# Side-chain changes in a minibinder against a DUF2071 protein

The target was a bacterial protein containing a DUF2071 domain, and the sequence used may cover only one domain of it.

Target sequence: MQVAYFNGYARWTYLTTPFFMAMPGFHVTEIEPWKEGSEIWRGLRVRFPPSIASHSAEQEFYFGPDHLLRRHDYRLEIGGGTPIAQYVHDIVEADGFRFPSKRRAFPRGPGSKAIRDLLLISIDLSDFHVEKFAG

Its site combined an exposed strand, roughly L120 to F133, with a neighbouring helical surface bearing R11, W12, L15, T16 and F19. The 93-residue binder paired its first strand with the target's and laid its other two strands across the helical surface.

Starting binder: RALALERIEDGGFLSIWAKMSQEILIPEPGEPPELIKAQAVIAVLLERPGDDDDDDDDRRRRLYRRLRRRAPRGAEELGDEDAEVEIFVIRLR

Backbone model:
């Protein structure tokens, strides 16, 4: 039950990040960048409106120098708020849009560092396509 | 990023489809972890409201019905008979 709700909460953001942040009721603040190896990733803290079900009310998104998503931090409500670092990989292009096709999520330890030995969530996306409809 | 949203006319919609395969490891205290596997076809309908928001519900309902009719073909085209089809409607402002 809760796993199905958890999956439903997250799936639409996988296809619409960062565009969903323009929706009504979302509050976005730039936060301290995250240093990952030789790169520095710009971070956004996003507060979801209470009317929208999601992993947690506040989540953080980190973007590389190319403006593409690198890491998504949130808390698992199922695990009592377990802090998660979700990394994205393998950007593909479909119909003029770019999407991460792989996502791998780990619990966060001290300093918000991913505990990479414990893969909690593995997501593969494929066969993207985009259609435009006139209103 | 803003270019994608600019391609939607006021009152228009953008549908995004993808096939998803997911594995989740759920820790259980004192027991082996539970592994959940799932496959789904995911569709998101992005709406750019027109000048008047009063008509949005009717447009949304019509497009949702169109997507539901197309969703079984989408799952068939992706070759996954067991896939769940999930449709999310997202309004932009």
């Amino acid at each position: 039950m809760q796993v199905a709700y958890f999956n439903g909460y997250a799936r639409w953001t996988y296809l619409t990040t960062p565009f969903f942040m323009a929706m009504p009721g979302f509050h976005v603040t730039e936060i301290e960048p995250w240093k990952e190896g030789s790169e520095i990733w710009r971070g956004l803290r996003v507060r979801f409106p209470p009317s929208i079900a999601s992993h947690s009310a506040e989540q953080e998104f980190y973007f590389g120098p190319d403006h593409l998503l690198r890491r998504h931090d949130y808390r698992l409500e199922i695990g009592g708020g377990t802090p998660i670092a979700q990394y994205v990989h393998d950007i593909v292009e479909a119909d003029g849009f770019r999407f991460p096709s792989k996502r791998r999520a780990f619990p966060r330890g001290p300093g918000s560092k991913a505990i990479r030995d414990l893969l909690l969530i593995s997501i593969d996306l494929s066969d993207f396509h985009v259609e435009k409809f006139a209103g | 990023r803003a270019l994608a949203l600019e391609r939607i006319e006021d009152g228009g919609f953008l549908s995004i489809w993808a096939k998803m395969s997911q594995e989740i490891l759920i820790p259980e205290p004192g027991e082996p972890p539970e592994l959940i596997k799932a496959q789904a076809v995911i569709a998101v309908l992005l709406e750019r409201p027109g000048d008047d928001d009063d008509d949005d519900d009717d447009r949304r309902r019509r497009l949702y019905r169109r997507l539901r009719r197309r969703a079984p073909r989408g799952a068939e085209e992706l070759g996954d008979e067991d896939a769940e089809v999930e449709i999310f409607v997202i309004r932009l402002r």

All structures and binding effects here are model predictions, not experimental findings. Each candidate was made from, and compared with, the best design so far, called the baseline. Every changed position belongs to the binder.

## L to I at position 14, I to Y at position 16

The predicted result of these changes was weaker binding. L14 had rested against target F97, V130 and K132, and I16 against target L15, F99 and V130. The candidate could not be placed reliably. Tyrosine may have been too large and polar for that nonpolar patch, but neither change was isolated.

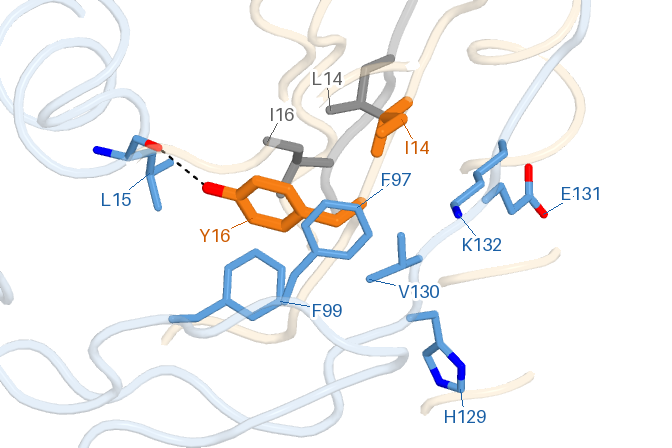
L to I at 14 and I to Y at 16 near target L15, F97, F99 and V130, with old side chains gray, new ones orange and target residues blue. Each close-up shows one of several predicted models, with close polar atoms joined by dashes; the text counts only contacts that most of the models share.

## S to Y at position 21, E to Y at position 23, L to R at position 46, L to M at position 78

This candidate probably bound worse, according to the model, and its placement was uncertain. S21 and E23 had made backbone hydrogen bonds to target D124 and S122, L46 had touched target T16, and L78 had no lasting contact. The tyrosines may have disturbed the strand pairing.

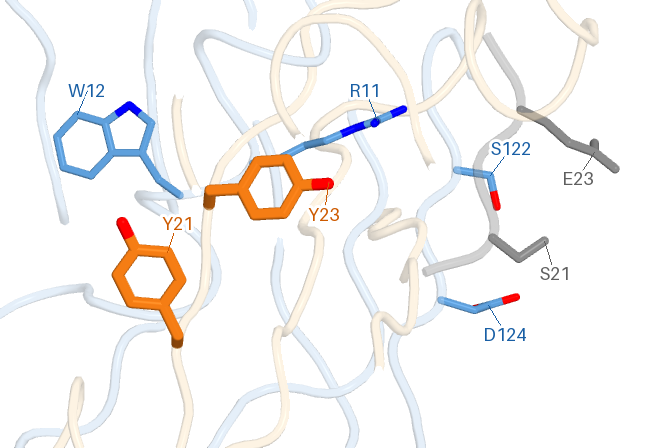
S to Y at 21 and E to Y at 23, laid onto the earlier pose, near target S122 and D124.

## L to Q at position 5, L to G at position 46

So changed, the binder was predicted to bind less readily. The leucines had met target F19 and T16 respectively. No dependable complex emerged, perhaps because both changes removed nonpolar surface.

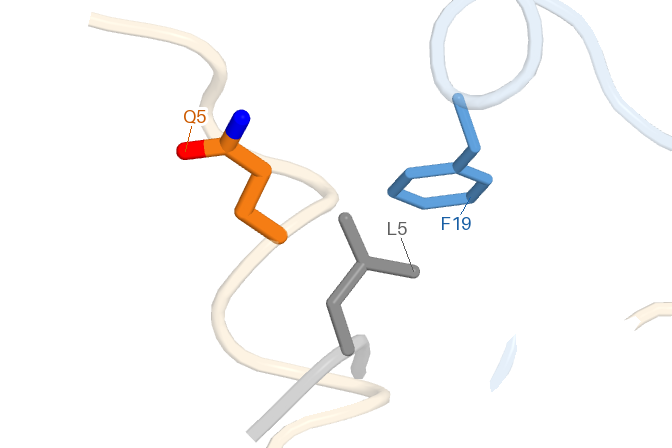
L to Q at 5, laid onto the earlier pose, beside target F19.

## S to F at position 21

Taken alone, this change appeared to disfavor predicted binding, and left the binder's position unresolved. Serine had paired with target D124 through its backbone, which phenylalanine could also do. The contacts therefore did not explain the loss, though a bulky side chain may fit poorly here.

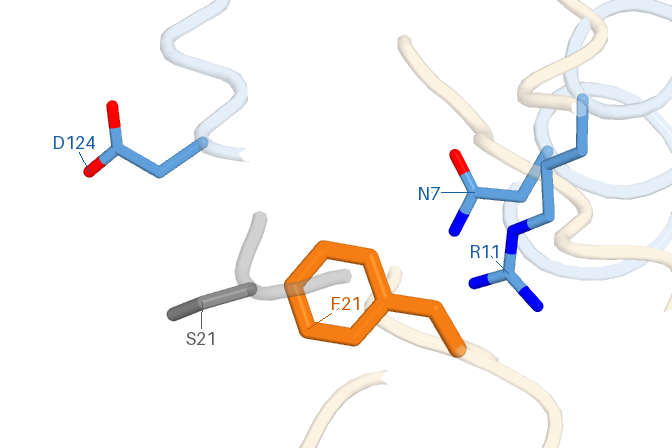
S to F at 21, laid onto the earlier pose, near target N7, R11 and D124.

## I to V at position 8, F to V at position 13, L to P at position 25, R to Y at position 91

Against the baseline, this candidate lost on predicted affinity and had no reliable fit. I8 had grazed target K132, and R91 target M23 and P24. F13 and L25 had paired with and leaned against target F133 and L120 respectively. Proline cannot donate a backbone hydrogen bond, making it a plausible but unproven cause.

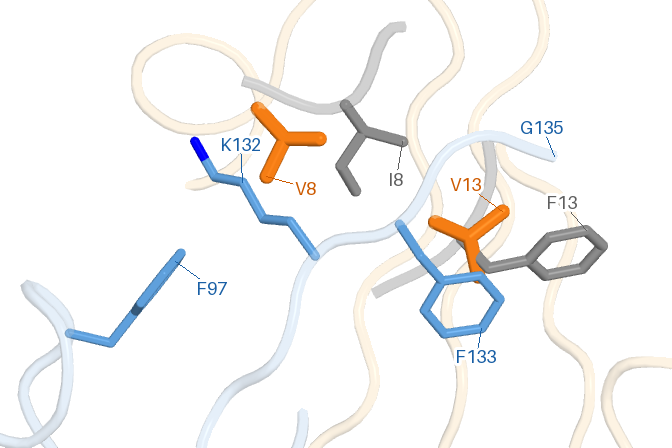
I to V at 8 and F to V at 13 near target F97, K132 and F133.

## I to V at position 36

With valine introduced, the computed verdict was essentially no change. Both side chains reached target V3, so the extra carbon seemed dispensable. The baseline kept isoleucine.

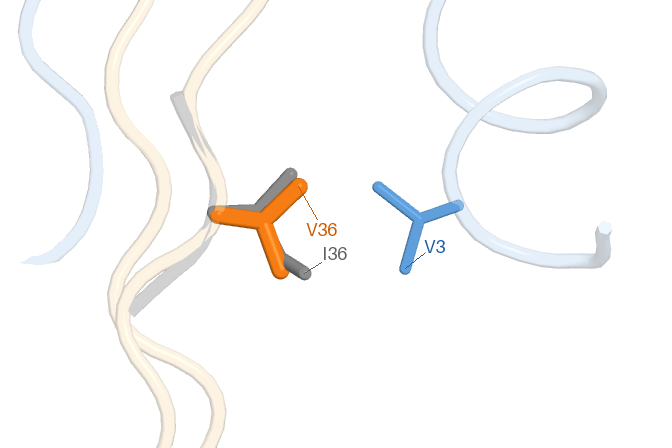
I to V at 36 beside target V3.

## L to K at position 5, E to K at position 23

What followed from these changes was impaired predicted binding, with no trustworthy arrangement. L5 had contacted target F19, and E23 the backbone of target S122. Like glutamine earlier, lysine may have suited the aromatic ring poorly, though position 5 was never changed alone.

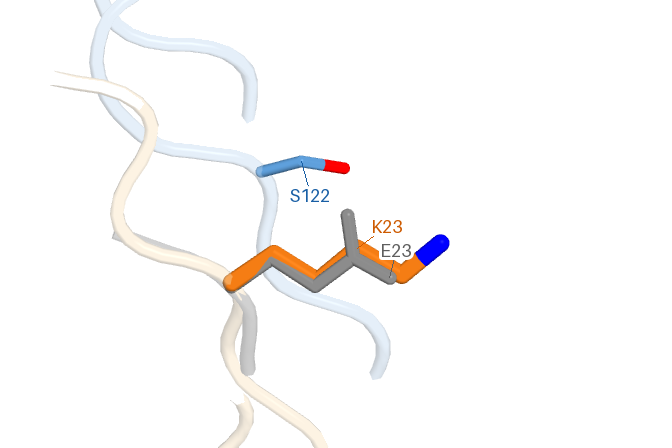
E to K at 23 beside target S122.

## A to S at position 18, L to F at position 25, A to E at position 40, L to I at position 63

The model suggested that this candidate bound worse, and could not dock it convincingly. A18, L25 and L63 had lain against target F128, L120 and F133 respectively, while A40 brushed target R11. Added polarity or altered shape could each have been responsible.

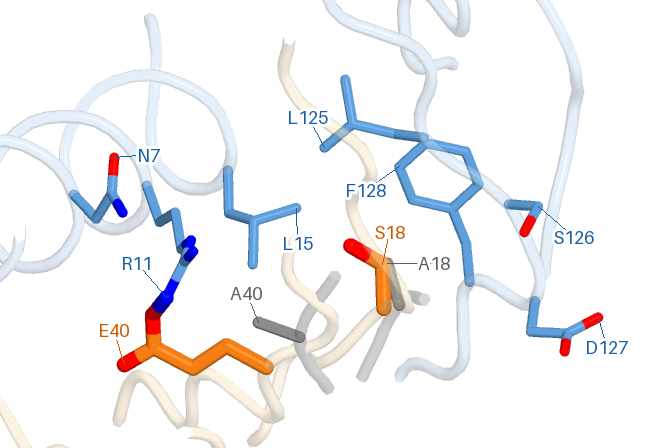
A to S at 18 and A to E at 40 near target R11, L15 and F128.

## R to E at position 70, E to R at position 84

With these changes, the binder was expected to bind more readily, and both entered the baseline. Position 70 gave up its salt bridge to target E131. Position 84, previously without a lasting contact, now grazed target A4 and R11, and binder Q22 gained contact with target I121. The contacts offered no clear explanation, but the bridge from R70 was evidently not essential.

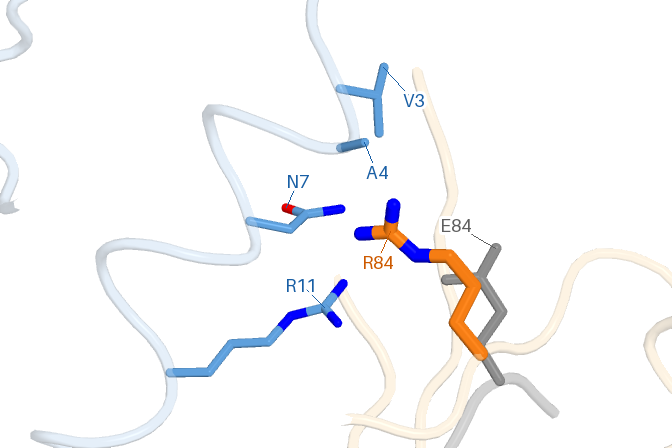
E to R at 84 near target A4 and R11.

## G to N at position 12, W to R at position 17, S to K at position 21, V to N at position 44

Taken together, these changes appeared to disfavor predicted binding strongly, leaving no credible complex. G12 had skimmed the target's tail, and W17 and S21 had paired with target H129 and D124. V44 had sat against target W12, L15 and T16, a largely nonpolar surface that asparagine might suit badly.

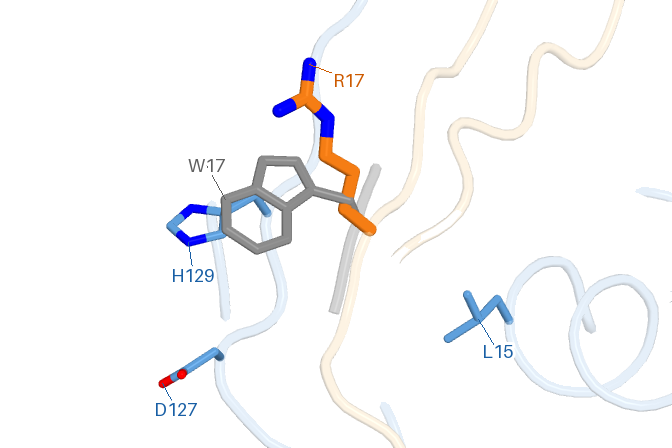
W to R at 17 near target L15, D127 and H129.

## L to Q at position 3

Against the baseline, this candidate won on predicted affinity and replaced it. Leucine had only brushed target F19 and G96, whereas glutamine settled against F19. Its methylene groups could plausibly meet the ring while its amide stayed solvated.

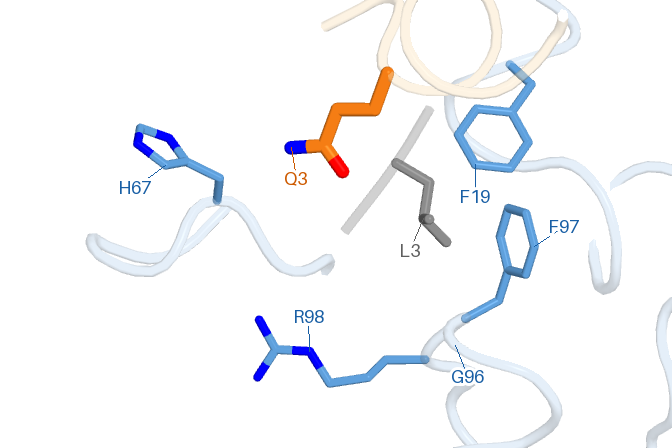
L to Q at 3 near target F19, G96 and F97.

## G to P at position 12

Once proline was introduced, the computed verdict was improvement, and it was carried forward. Glycine had skimmed target F133, A134 and G135, while proline skimmed only G135. Binder S15, I90 and R93 gained contacts with target F133, T16 and P24 respectively, although binder L14 lost target F97. Proline may have stiffened the loop leading into the pairing strand.

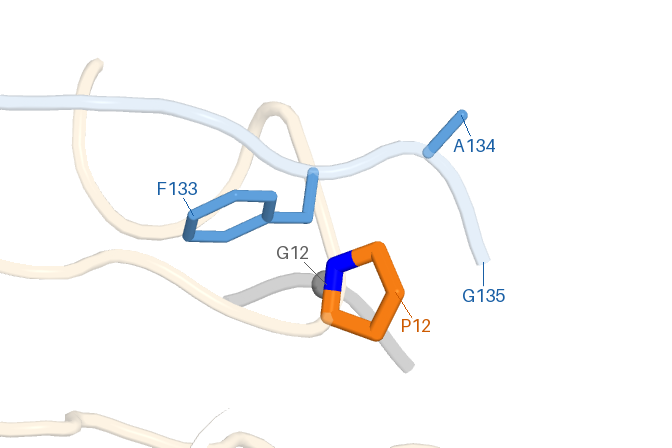
G to P at 12 near target F133, A134 and G135.

## L to A at position 14, Q to D at position 22, L to M at position 25, R to Q at position 84

These changes brought a large predicted impairment, and the binder could not be positioned reliably. L14 had contacted target K132, L25 target L120, and R84 target F6. Q22 had lain against target F6, I121 and I123 and hydrogen-bonded to target R11. A short, charged aspartate may have suited those nonpolar neighbours poorly, but its effect was not isolated.

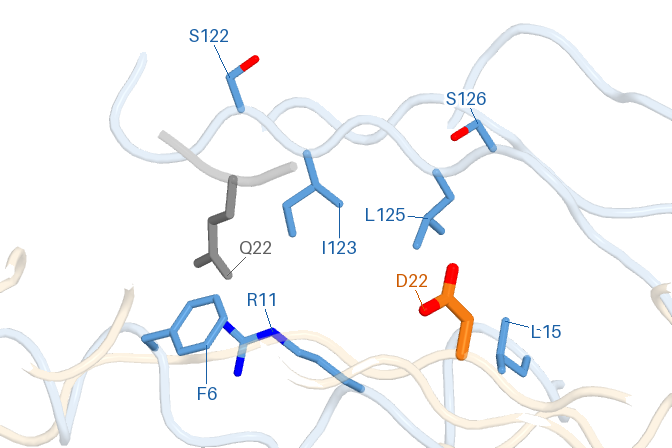
Q to D at 22, laid onto the earlier pose, near target F6, R11 and I123.

## R to M at position 1, A to D at position 2, S to T at position 15, R to L at position 59

This candidate probably bound better, by the model's estimate, and became the baseline. M1 reached target P18, where arginine had made no lasting contact, and position 2 stayed clear. T15 kept serine's backbone pairing with target E131 and contact with target F133, but lost a further hydrogen bond to E131. L59 merely grazed the tail, where arginine had hydrogen-bonded to target G135.

Binder F13, P27 and V44 also lost side-chain contacts with target F133, L120 and W12 respectively. Methionine's nonpolar contact or threonine's preference for strands may have outweighed these losses.

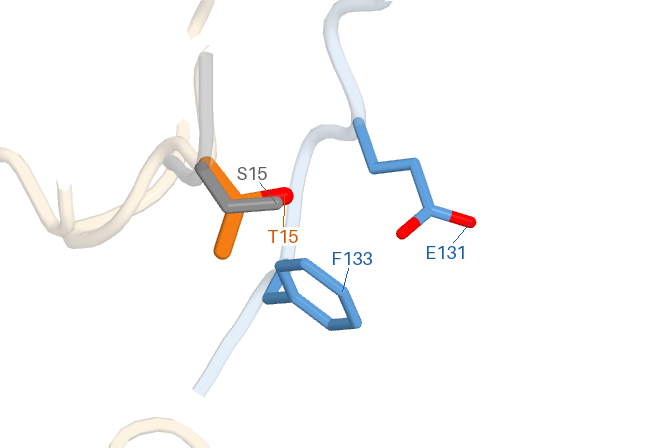
S to T at 15 beside target E131 and F133.

## W to H at position 17, I to F at position 90

So altered, the binder was predicted to bind far less readily. Histidine preserved tryptophan's pairing and contact with target H129. I90 had touched target W12, T16 and M23, but phenylalanine kept only W12. Binder L5 and R93 lost target F19 and P24, while binder Q22 and V44 gained target R11 and W12. Contact around the helical surface seemed to have been rearranged unfavorably.

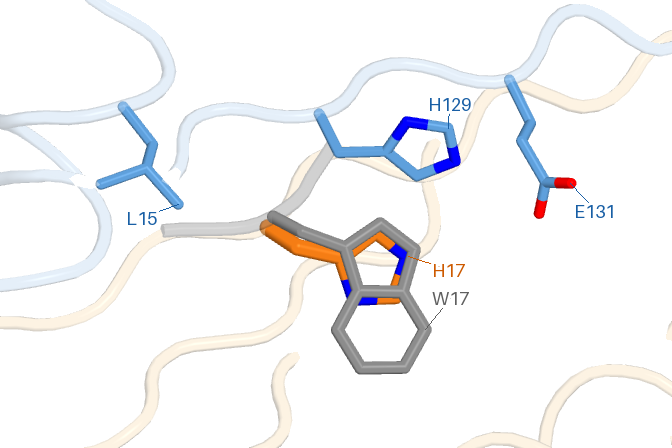
W to H at 17 near target L15, H129 and E131.

## A to M at position 4

On its own, this change appeared to work against predicted binding. Methionine kept alanine's contact with target F19 and added target F97, while binder M20 and R66 gained target Y14 and F133. These gains did not explain the outcome, though the longer side chain may have introduced strain.

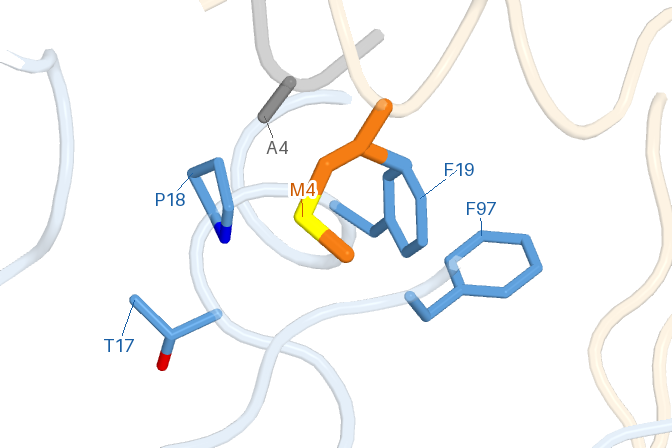
A to M at 4 near target F19 and F97.

## I to F at position 90

Against the baseline, this candidate lost on predicted affinity. Phenylalanine kept target T16 and M23 but lost W12, while binder L14 gained target V130. In neither candidate did the flat ring cover everything isoleucine had, suggesting a poorer fit. The larger loss with H17 present hinted that tryptophan at 17 also mattered.

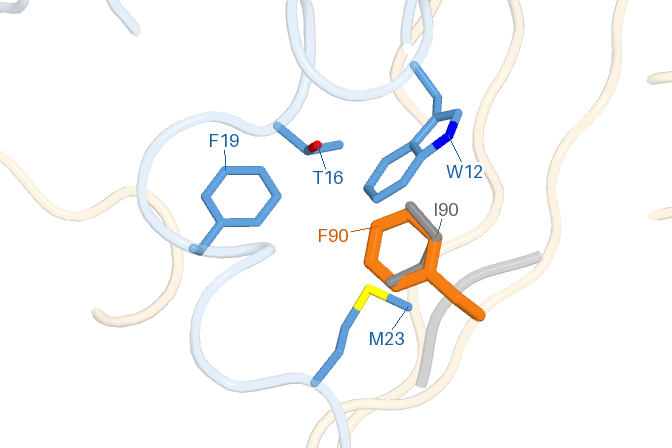
I to F at 90 near target W12, T16 and M23.

## L to M at position 59

With methionine introduced, the computed verdict was little or no change, and leucine stayed. Leucine's glancing contacts with target F133, A134 and G135 disappeared, as did that of binder P12 with A134. These peripheral contacts seemed to contribute little.

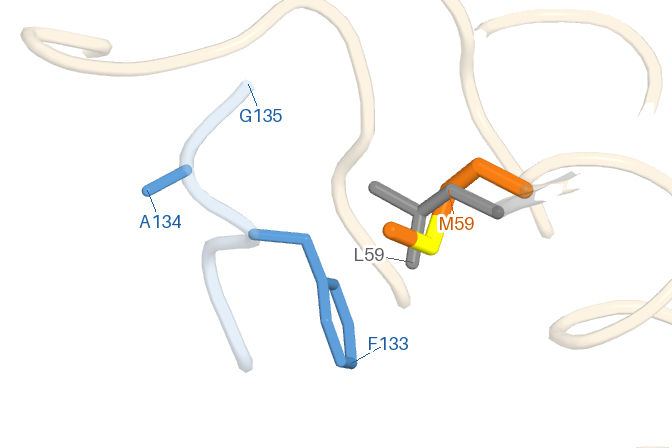
L to M at 59 near target F133, A134 and G135.

## A to V at position 40

The predicted consequence of this change was weaker binding. Alanine had brushed target R11, whereas valine pressed against target L15, and the binder shifted. Binder L5, L14 and T15 lost contacts with target F19, K132 and F133 respectively. Binder F13, T15 and L25 gained others with target F133, E131 and L119. The added bulk may have pushed the binder out of a better position.

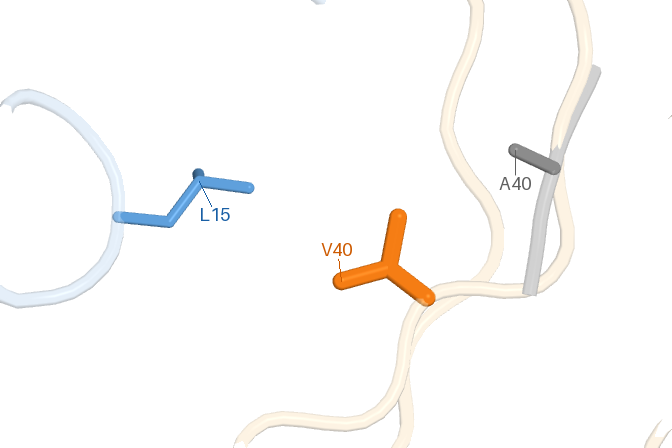
A to V at 40 beside target L15, with the old binder laid onto the new pose.

## The resulting design

The best design was predicted to bind far better than the start, with a confidently modelled interface. It carried M1, D2, Q3, P12, T15, L59, E70 and R84.

Final binder: MDQALERIEDGPFLTIWAKMSQEILIPEPGEPPELIKAQAVIAVLLERPGDDDDDDDDLRRRLYRRLRREAPRGAEELGDEDARVEIFVIRLR

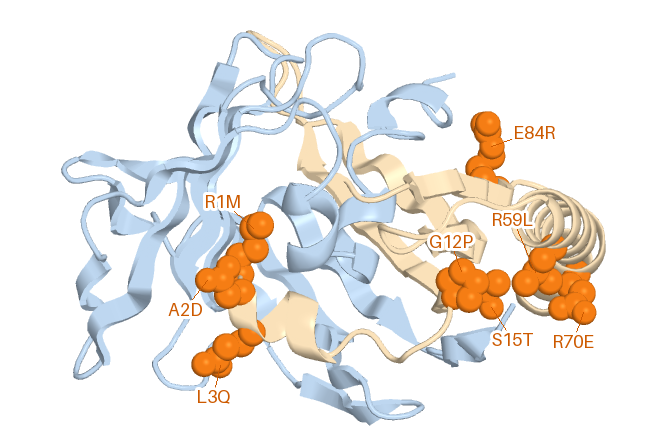
The final complex, with the target pale blue, the binder pale orange and side chains that differ from the start as orange spheres.

## What this target wants from a binder

The predictions favored an unbroken strand, with odd binder positions 13 to 25 pairing with the target from F133 back to L120. They favored proline just before that strand, a small residue at 21 and, tentatively, tryptophan at 17.

Nonpolar side chains carried much of the modelled interface. Binder I16, A18, M20 and I24 faced target residues including L15, F99, F128, I123 and I121. Binder I42, V44, F88 and I90 covered the helical surface around target W12, L15 and T16, while A4, L5 and I8 met target F19. At the margins, binder E9, K19, R66 and E86 formed salt bridges with target K132, D127, E131 and R11 respectively, though none was tested directly.

Positions 36 and 59 tolerated conservative changes, and position 3 favored glutamine over leucine. The predictions argued against added bulk at 4, 21, 40 and 90, even where it made new contacts. Less certainly, because these changes came in groups, they disfavored polar residues at 5 and 44, aspartate at 22 and proline within the pairing strand.